Tuning a minibinder against a bacterial PIN domain protein

The binder covered a patch of helices and loops on a bacterial PIN domain-containing protein, a surface where nonpolar side chains lie among many aspartates. The binder itself was a 91-residue minibinder.

Target sequence: MFDLSKYDGSAGFLVDTNVWIDCMDPDSRWHVWSVDQLQICSEQAPLHVNLVIYTELLIPGPDIDALDAMLDVYDTLRSPLPWSCAGLAAQAFLSYRQSGGTRLVPLPDFYIGAHAAAANLSVLSRDLRPYRSHFPRLRCIGPGAEGGPGAP

Starting binder sequence: MFADIERFFRETGASDRVVEVFRKFKDRFAGVGESAVTMEDLFLFLPSLFSVVRDELEETGSEAVLEFGRKLKKFFRYLLRNARKFGFDPR

The predicted pose of the binder on its target:
Amino acid sequence: MFDLSKYDGSAGFLVDTNVWIDCMDPDSRWHVWSVDQLQICSEQAPLHVNLVIYTELLIPGPDIDALDAMLDVYDTLRSPLPWSCAGLAAQAFLSYRQSGGTRLVPLPDFYIGAHAAAANLSVLSRDLRPYRSHFPRLRCIGPGAEGGPGAP
Amino acid sequence: MFADIERFFRETGASDRVVEVFRKFKDRFAGVGESAVTMEDLFLFLPSLFSVVRDELEETGSEAVLEFGRKLKKFFRYLLRNARKFGFDPR
């Protein structure tokens, strides 16, 4: 059982990989949404990345100096996962398996959600489904039904 | 875009060293024009600017230099938001 009694997501925003990817891709239909959300969130509280997100950002093979410059434009904090993430991620993975999940190792989303829960961070992501499924009390910022791109 | 960058530097009082970094960046596209600038080119231009700003802050301790750095970050967020309008090469 997760003890989230003091959690309100107010310490900052853990920004998921897909937001950064869309921000760096002007051809993405989510480009303007991602840039706008980064700006809005950064005005409220610090933006964060962790090792899992940073690793995922490196997989497409960007120039590292360019990636780091992008993160610095938003004054993004490079935040270590607290050790308490292990318990939270393990509980989320066990719940996933009990619901019929077939993966043999925890997905990156479990660690990202656990980090946000443990560090009192909100999650900013284009896709909230992983976080809603396994961390129902997390404060999550994503496209709403009325705010999604593709509306003329 | 280059006109937007020039205007920003003029309005914020960019140092001669900052303006020189932009001149070298702009020169790489002489003959082909700014439509050849890629997102990667833009992101790689940014560290050169911040390096100069960091050096000037260390040398002077100036609040004006610190404030210029903050404005520069906001300006690059604007460029990023409007990237499609500038017709960047999507490579």
């Amino acid at each position: 059982m997760f003890d989230l009694s003091k959690y309100d997501g107010s310490a900052g925003f853990l920004v998921d990989t897909n937001v950064w990817i869309d921000c760096m891709d002007p051809d993405s239909r989510w480009h303007v949404w991602s840039v706008d959300q980064l700006q809005i969130c950064s005005e409220q509280a610090p933006l964060h990345v962790n090792l899992v997100i940073y690793t995922e950002l490196l997989i497409p093979g960007p120039d590292i100096d360019a990636l780091d410059a992008m993160l610095d434009v938003y004054d993004t904090l490079r935040s270590p996962l607290p050790w308490s993430c292990a318990g939270l991620a393990a509980q989320a993975f066990l719940s996933y398996r009990q619901s019929g999940g077939t993966r043999l190792v925890p997905l990156p989303d479990f660690y990202i959600g656990a980090h946000a829960a443990a560090a009192n961070l909100s999650v900013l992501s284009r896709d909230l489904r992983p976080y809603r499924s396994h961390f129902p009390r997390l404060r999550c910022i994503g496209p709403g039904a009325e705010g999604g791109p593709g509306a003329p | 875009m280059f006109a937007d960058i020039e205007r920003f530097f003029r309005e914020t009082g960019a140092s001669d060293r900052v303006v020189e970094v932009f001149r070298k960046f702009k020169d790489r596209f002489a003959g082909v024009g700014e439509s050849a600038v890629t997102m990667e080119d833009l992101f790689l231009f940014l560290p050169s600017l911040f390096s100069v700003v960091r050096d000037e802050l260390e040398e002077t301790g100036s609040e004006a230099v610190l404030e210029f750095g903050r404005k520069l970050k906001k300006f690059f967020r604007y460029l990023l938001r409007n990237a499609r309008k500038f017709g960047f090469d999507p490579r």

All structures and binding outcomes here were predicted by computer, and none was measured. Each step made one mutation in the parent sequence, meaning the best binder so far, and was judged against that parent.

1. In this binder, K73Y sharply reduced predicted binding. K73, in binder helix 4, had formed a salt bridge with target D75 and a hydrogen bond to the backbone of target D72. The variant could not be placed reliably on the target, so any trouble in fitting the aromatic ring remained a conjecture. The mutation was dropped.

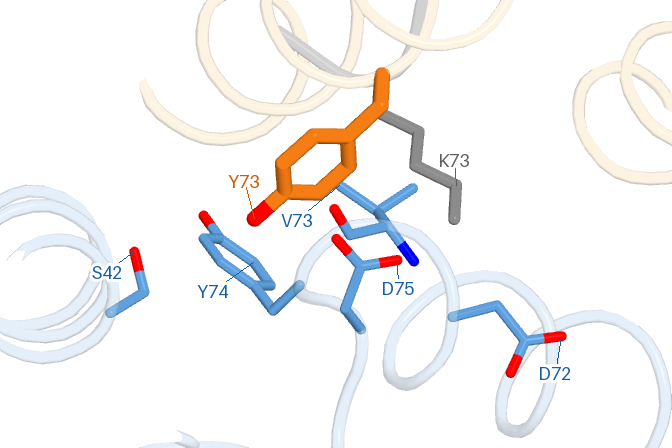
K73Y laid onto the parent's pose, with the old side chain in gray, the new one in orange and target residues, including D72 and D75, in blue. The close-ups each come from a single predicted structure, whose polar contacts are dashed; the text counts only contacts that most of the models share.

2. The prediction was that L80R greatly weakened binding. L80, also in helix 4, had nestled among target C23, H31, V35, M70 and Y74. The variant had no dependable docked structure, plausibly because a long, charged side chain suited this largely nonpolar pocket poorly. Leucine stayed.

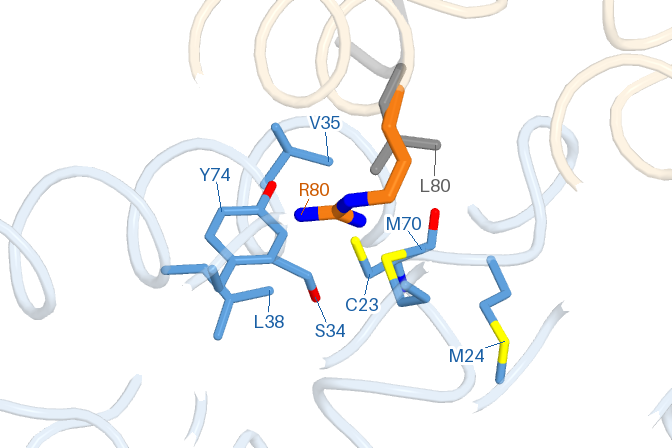
L80R laid onto the parent's pose, near target C23, V35, M70 and Y74.

3. Modelled with the target, the R77S variant seemed a weaker binder. In helix 4, R77 had lain against target V73 and Y74, hydrogen-bonded to Q39 and the V73 backbone, and paired with D75. Serine reached only Q39. New contacts elsewhere apparently did not make up for the shorter side chain, and the parent sequence was kept.

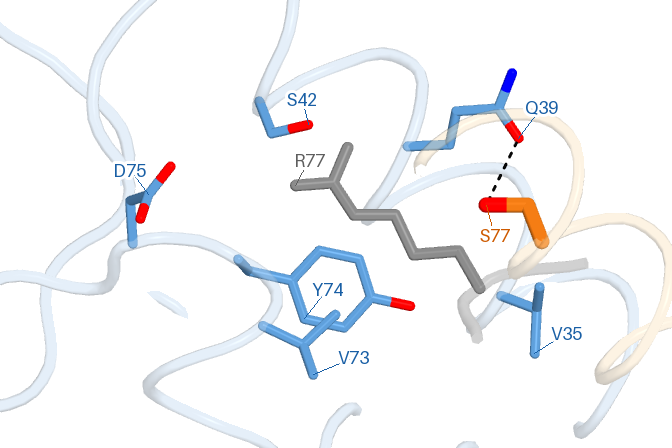
R77S with target Q39, V73, Y74 and D75.

4. For the R84W variant, computed binding strength held about steady. R84, in helix 4, had hydrogen-bonded to the backbone of target P26 and S28, whereas tryptophan only grazed P26, H31 and V32. Those hydrogen bonds therefore seemed dispensable, but the mutation offered no advantage and was not kept.

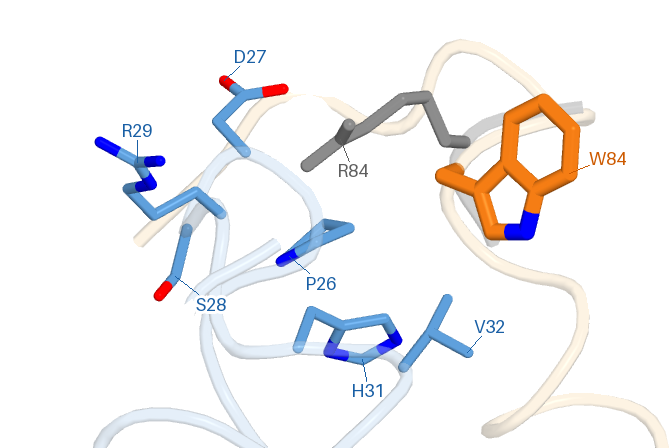
R84W with target P26, S28, H31 and V32.

5. The D89K variant was predicted to engage the target more strongly than the parent sequence did. D89, in a binder loop, had made no lasting contact, and lysine merely brushed target P26. Next door, however, binder P90 settled against target D25 and P26, and binder R91 hydrogen-bonded to the backbone of target P60. Reversing the charge may have let the loop approach this acidic surface. D89K was carried forward.

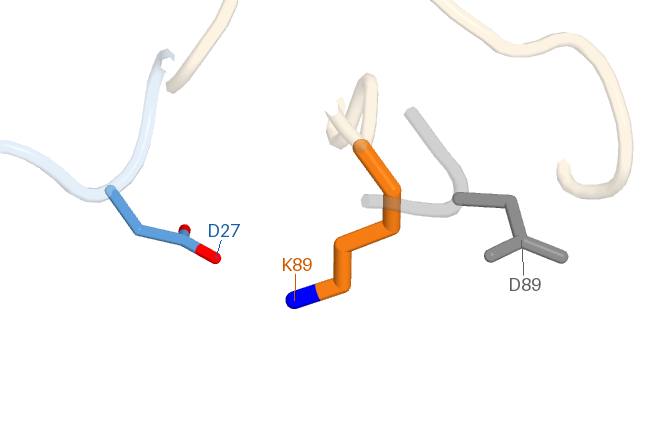
D89K near target D27, with the earlier binder laid onto the new pose.

6. With L80F in place, modelled binding was weaker than for the parent sequence. The backbone hydrogen bond to target H31 survived, but the ring leaned on target V73 instead of H31, V35 and Y74. Binder R91 also lost its bonds to the backbone of target P60 and G61. Phenylalanine was probably too bulky for the pocket, and it was set aside.

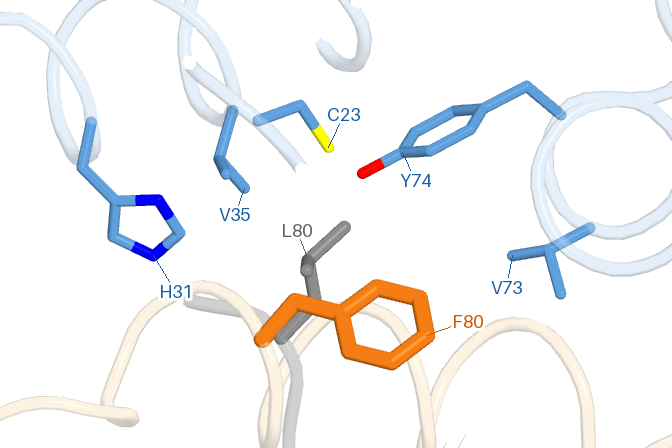
L80F with target H31, V35, V73 and Y74.

7. In this binder, K73L did not appreciably alter predicted binding. Leucine gave up the links to target D72 and D75 and found no stable partner, while binder M39 and F43 gained contact with target M24. Losing the salt bridge was thus unlikely to be the whole explanation for step 1, although the parent had since changed. Lysine was retained.

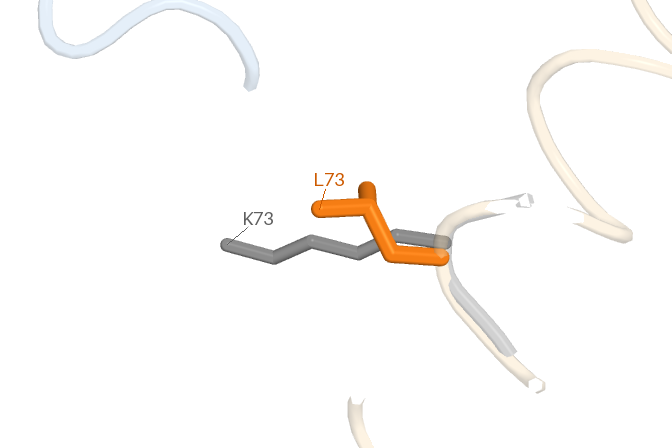
K73L, with the earlier binder laid onto the new pose and no target residue close enough to draw.

8. The calculation suggested that F43A weakened binding. F43, in binder helix 3, had covered target A66, A69 and M70. Alanine still met A66 and M70 but missed A69, and binder R91 lost its hydrogen bonds to the target backbone. The ring likely buried this nonpolar patch better than a methyl group could, and F43 stayed.

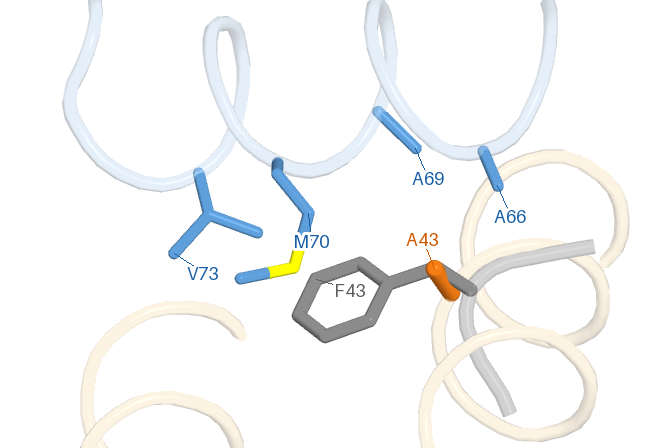
F43A with target A66, A69, M70 and V73.

9. In the modelled complex, the L80V variant appeared to be a stronger binder. Valine kept the backbone hydrogen bond to target H31 but shed leucine's packing against H31, V35 and Y74, while binder M39 and F43 reached target M24. Those M24 contacts had appeared without benefit in step 7, so they were not a sufficient explanation. Given the arginine and phenylalanine results, a smaller side chain may simply have seated more easily. L80V joined the parent sequence.

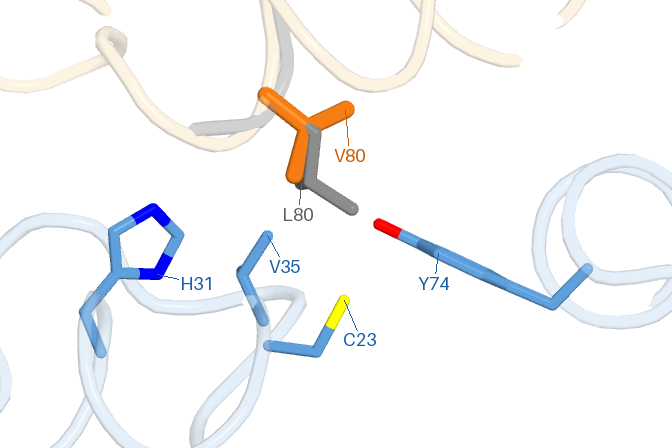
L80V with target C23, H31, V35 and Y74.

10. For the F88L variant, the predicted strength of binding grew. Both side chains only skimmed target P26 from the binder's loop. The differences lay nearby, where binder K89 formed a salt bridge with target D27 and binder R84 came to rest on target P26. Removing the ring perhaps let the loop position its neighbours better. F88L was adopted.

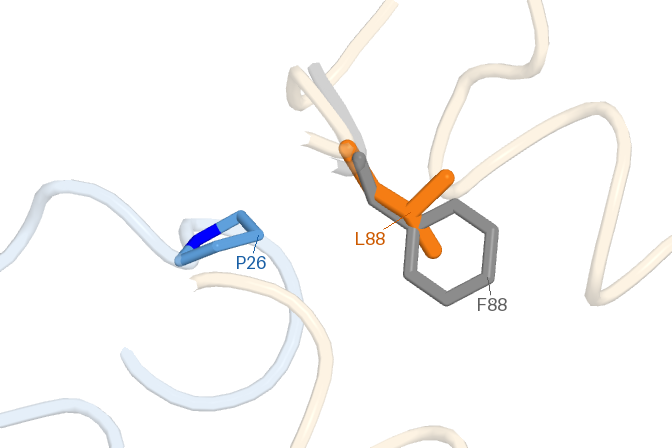
F88L beside target P26.

11. The T60S variant was computed to engage the target about as strongly as the parent sequence did. Neither residue at this helix 3 position made persistent contact with the target, so removing a methyl group presumably mattered little. Threonine was kept.

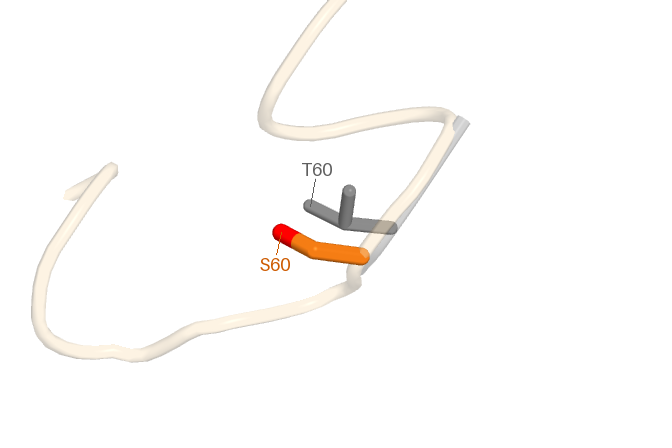
T60S, with no target residue near enough to be shown.

12. With P47A in place, predicted binding was stronger than for the parent sequence. Proline had touched target A69, whereas alanine touched target D65. Binder L46 and F50 now met A69, and F50 also met target D72, though binder R77 lost its hydrogen bond to target Q39. Proline lacks the amide hydrogen used in helical bonding, so alanine may have allowed a more regular helix 3. P47A was carried forward.

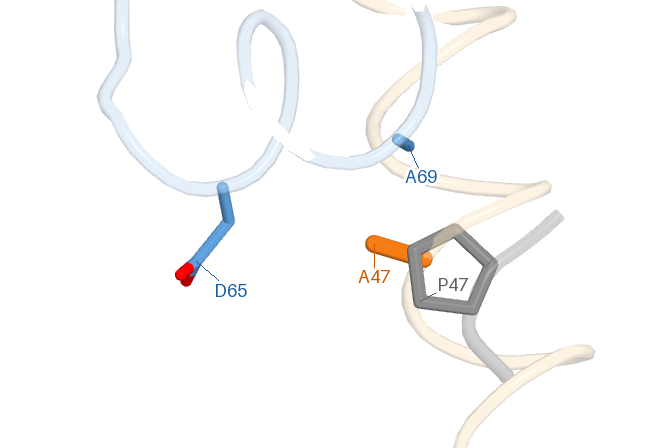
P47A with target D65 and A69.

13. In this binder, R77F left modelled binding essentially unchanged. The salt bridge to target D75 and the hydrogen bond to the V73 backbone disappeared, but the ring lay against target Q39 and Y74. Read alongside R77S, this suggested that enough bulk to reach Y74 mattered more than charge. The parent sequence kept its arginine.

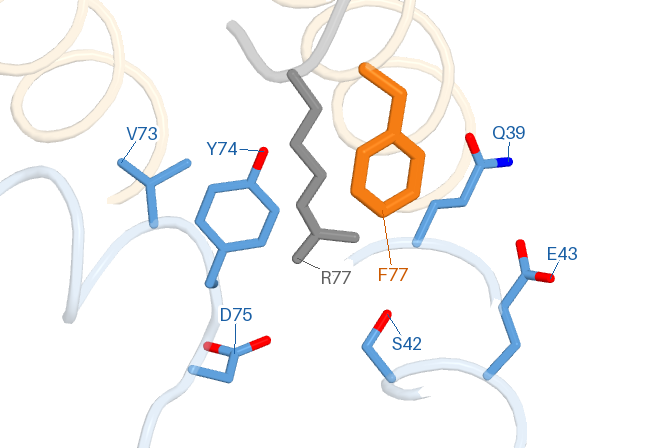
R77F with target Q39, V73, Y74 and D75.

14. The prediction was that F50N left binding about the same. F50, in helix 3, had rested on target A69, D72 and V73, while asparagine held no regular contact. Binder R77 regained its hydrogen bond to target Q39, which may have compensated, or the ring may have contributed little. The mutation was not taken up.

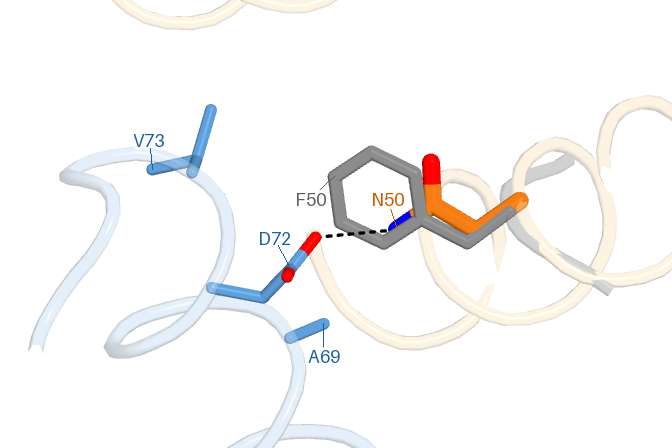
F50N with target A69, D72 and V73.

15. Modelled on the target, the L88I variant seemed no different as a binder. Isoleucine, like leucine, made only glancing contact with target P26, so this loop position apparently accepted either branched shape. Leucine remained.

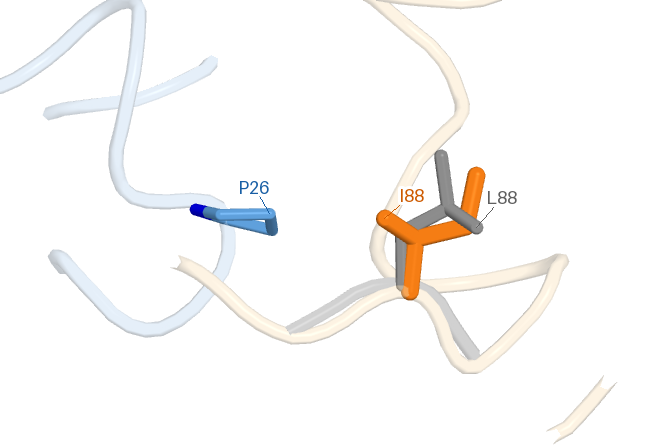
L88I beside target P26.

The best design overall came from step 12 and combined P47A, L80V, F88L and D89K. It was predicted to bind far better than the starting design, and its interface was modelled with confidence.

Final binder sequence: MFADIERFFRETGASDRVVEVFRKFKDRFAGVGESAVTMEDLFLFLASLFSVVRDELEETGSEAVLEFGRKLKKFFRYLVRNARKFGLKPR

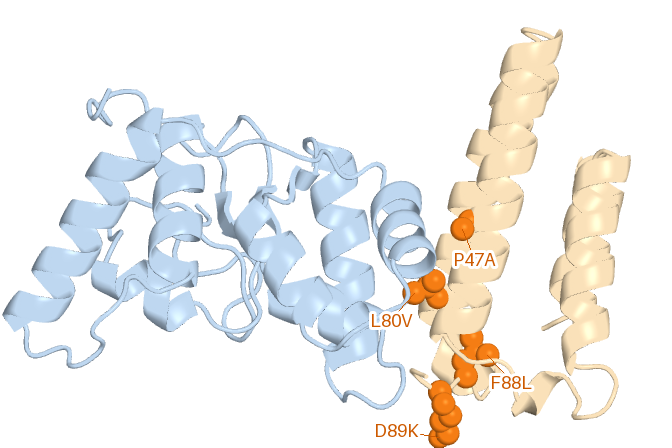
The final complex, with the target in pale blue, the binder in pale orange and the side chains changed by P47A, L80V, F88L and D89K as orange spheres.

For this target, the predictions favored a binder that laid two helices and a loop across the site. Along helix 3, nonpolar M39, F43, L44 and L46 covered target M24, P26, A66, A69, M70 and V73. A large ring was preferred to alanine at binder position 43, and alanine to proline at 47. In helix 4, position 80 did best with a compact nonpolar residue, and position 77 with a side chain large enough to reach target Y74, whether charged or aromatic. Binder R81 paired with target D36 but was never varied.

In the binder's loop, the predictions favored lysine over aspartate at 89, near target D27, and an aliphatic residue over phenylalanine at 88. Positions 50, 60 and 84 tolerated the substitutions tried, as 73 tolerated leucine. The choices to avoid were above all arginine at 80 and tyrosine at 73, followed by phenylalanine at 80 and very small side chains at 43 and 77.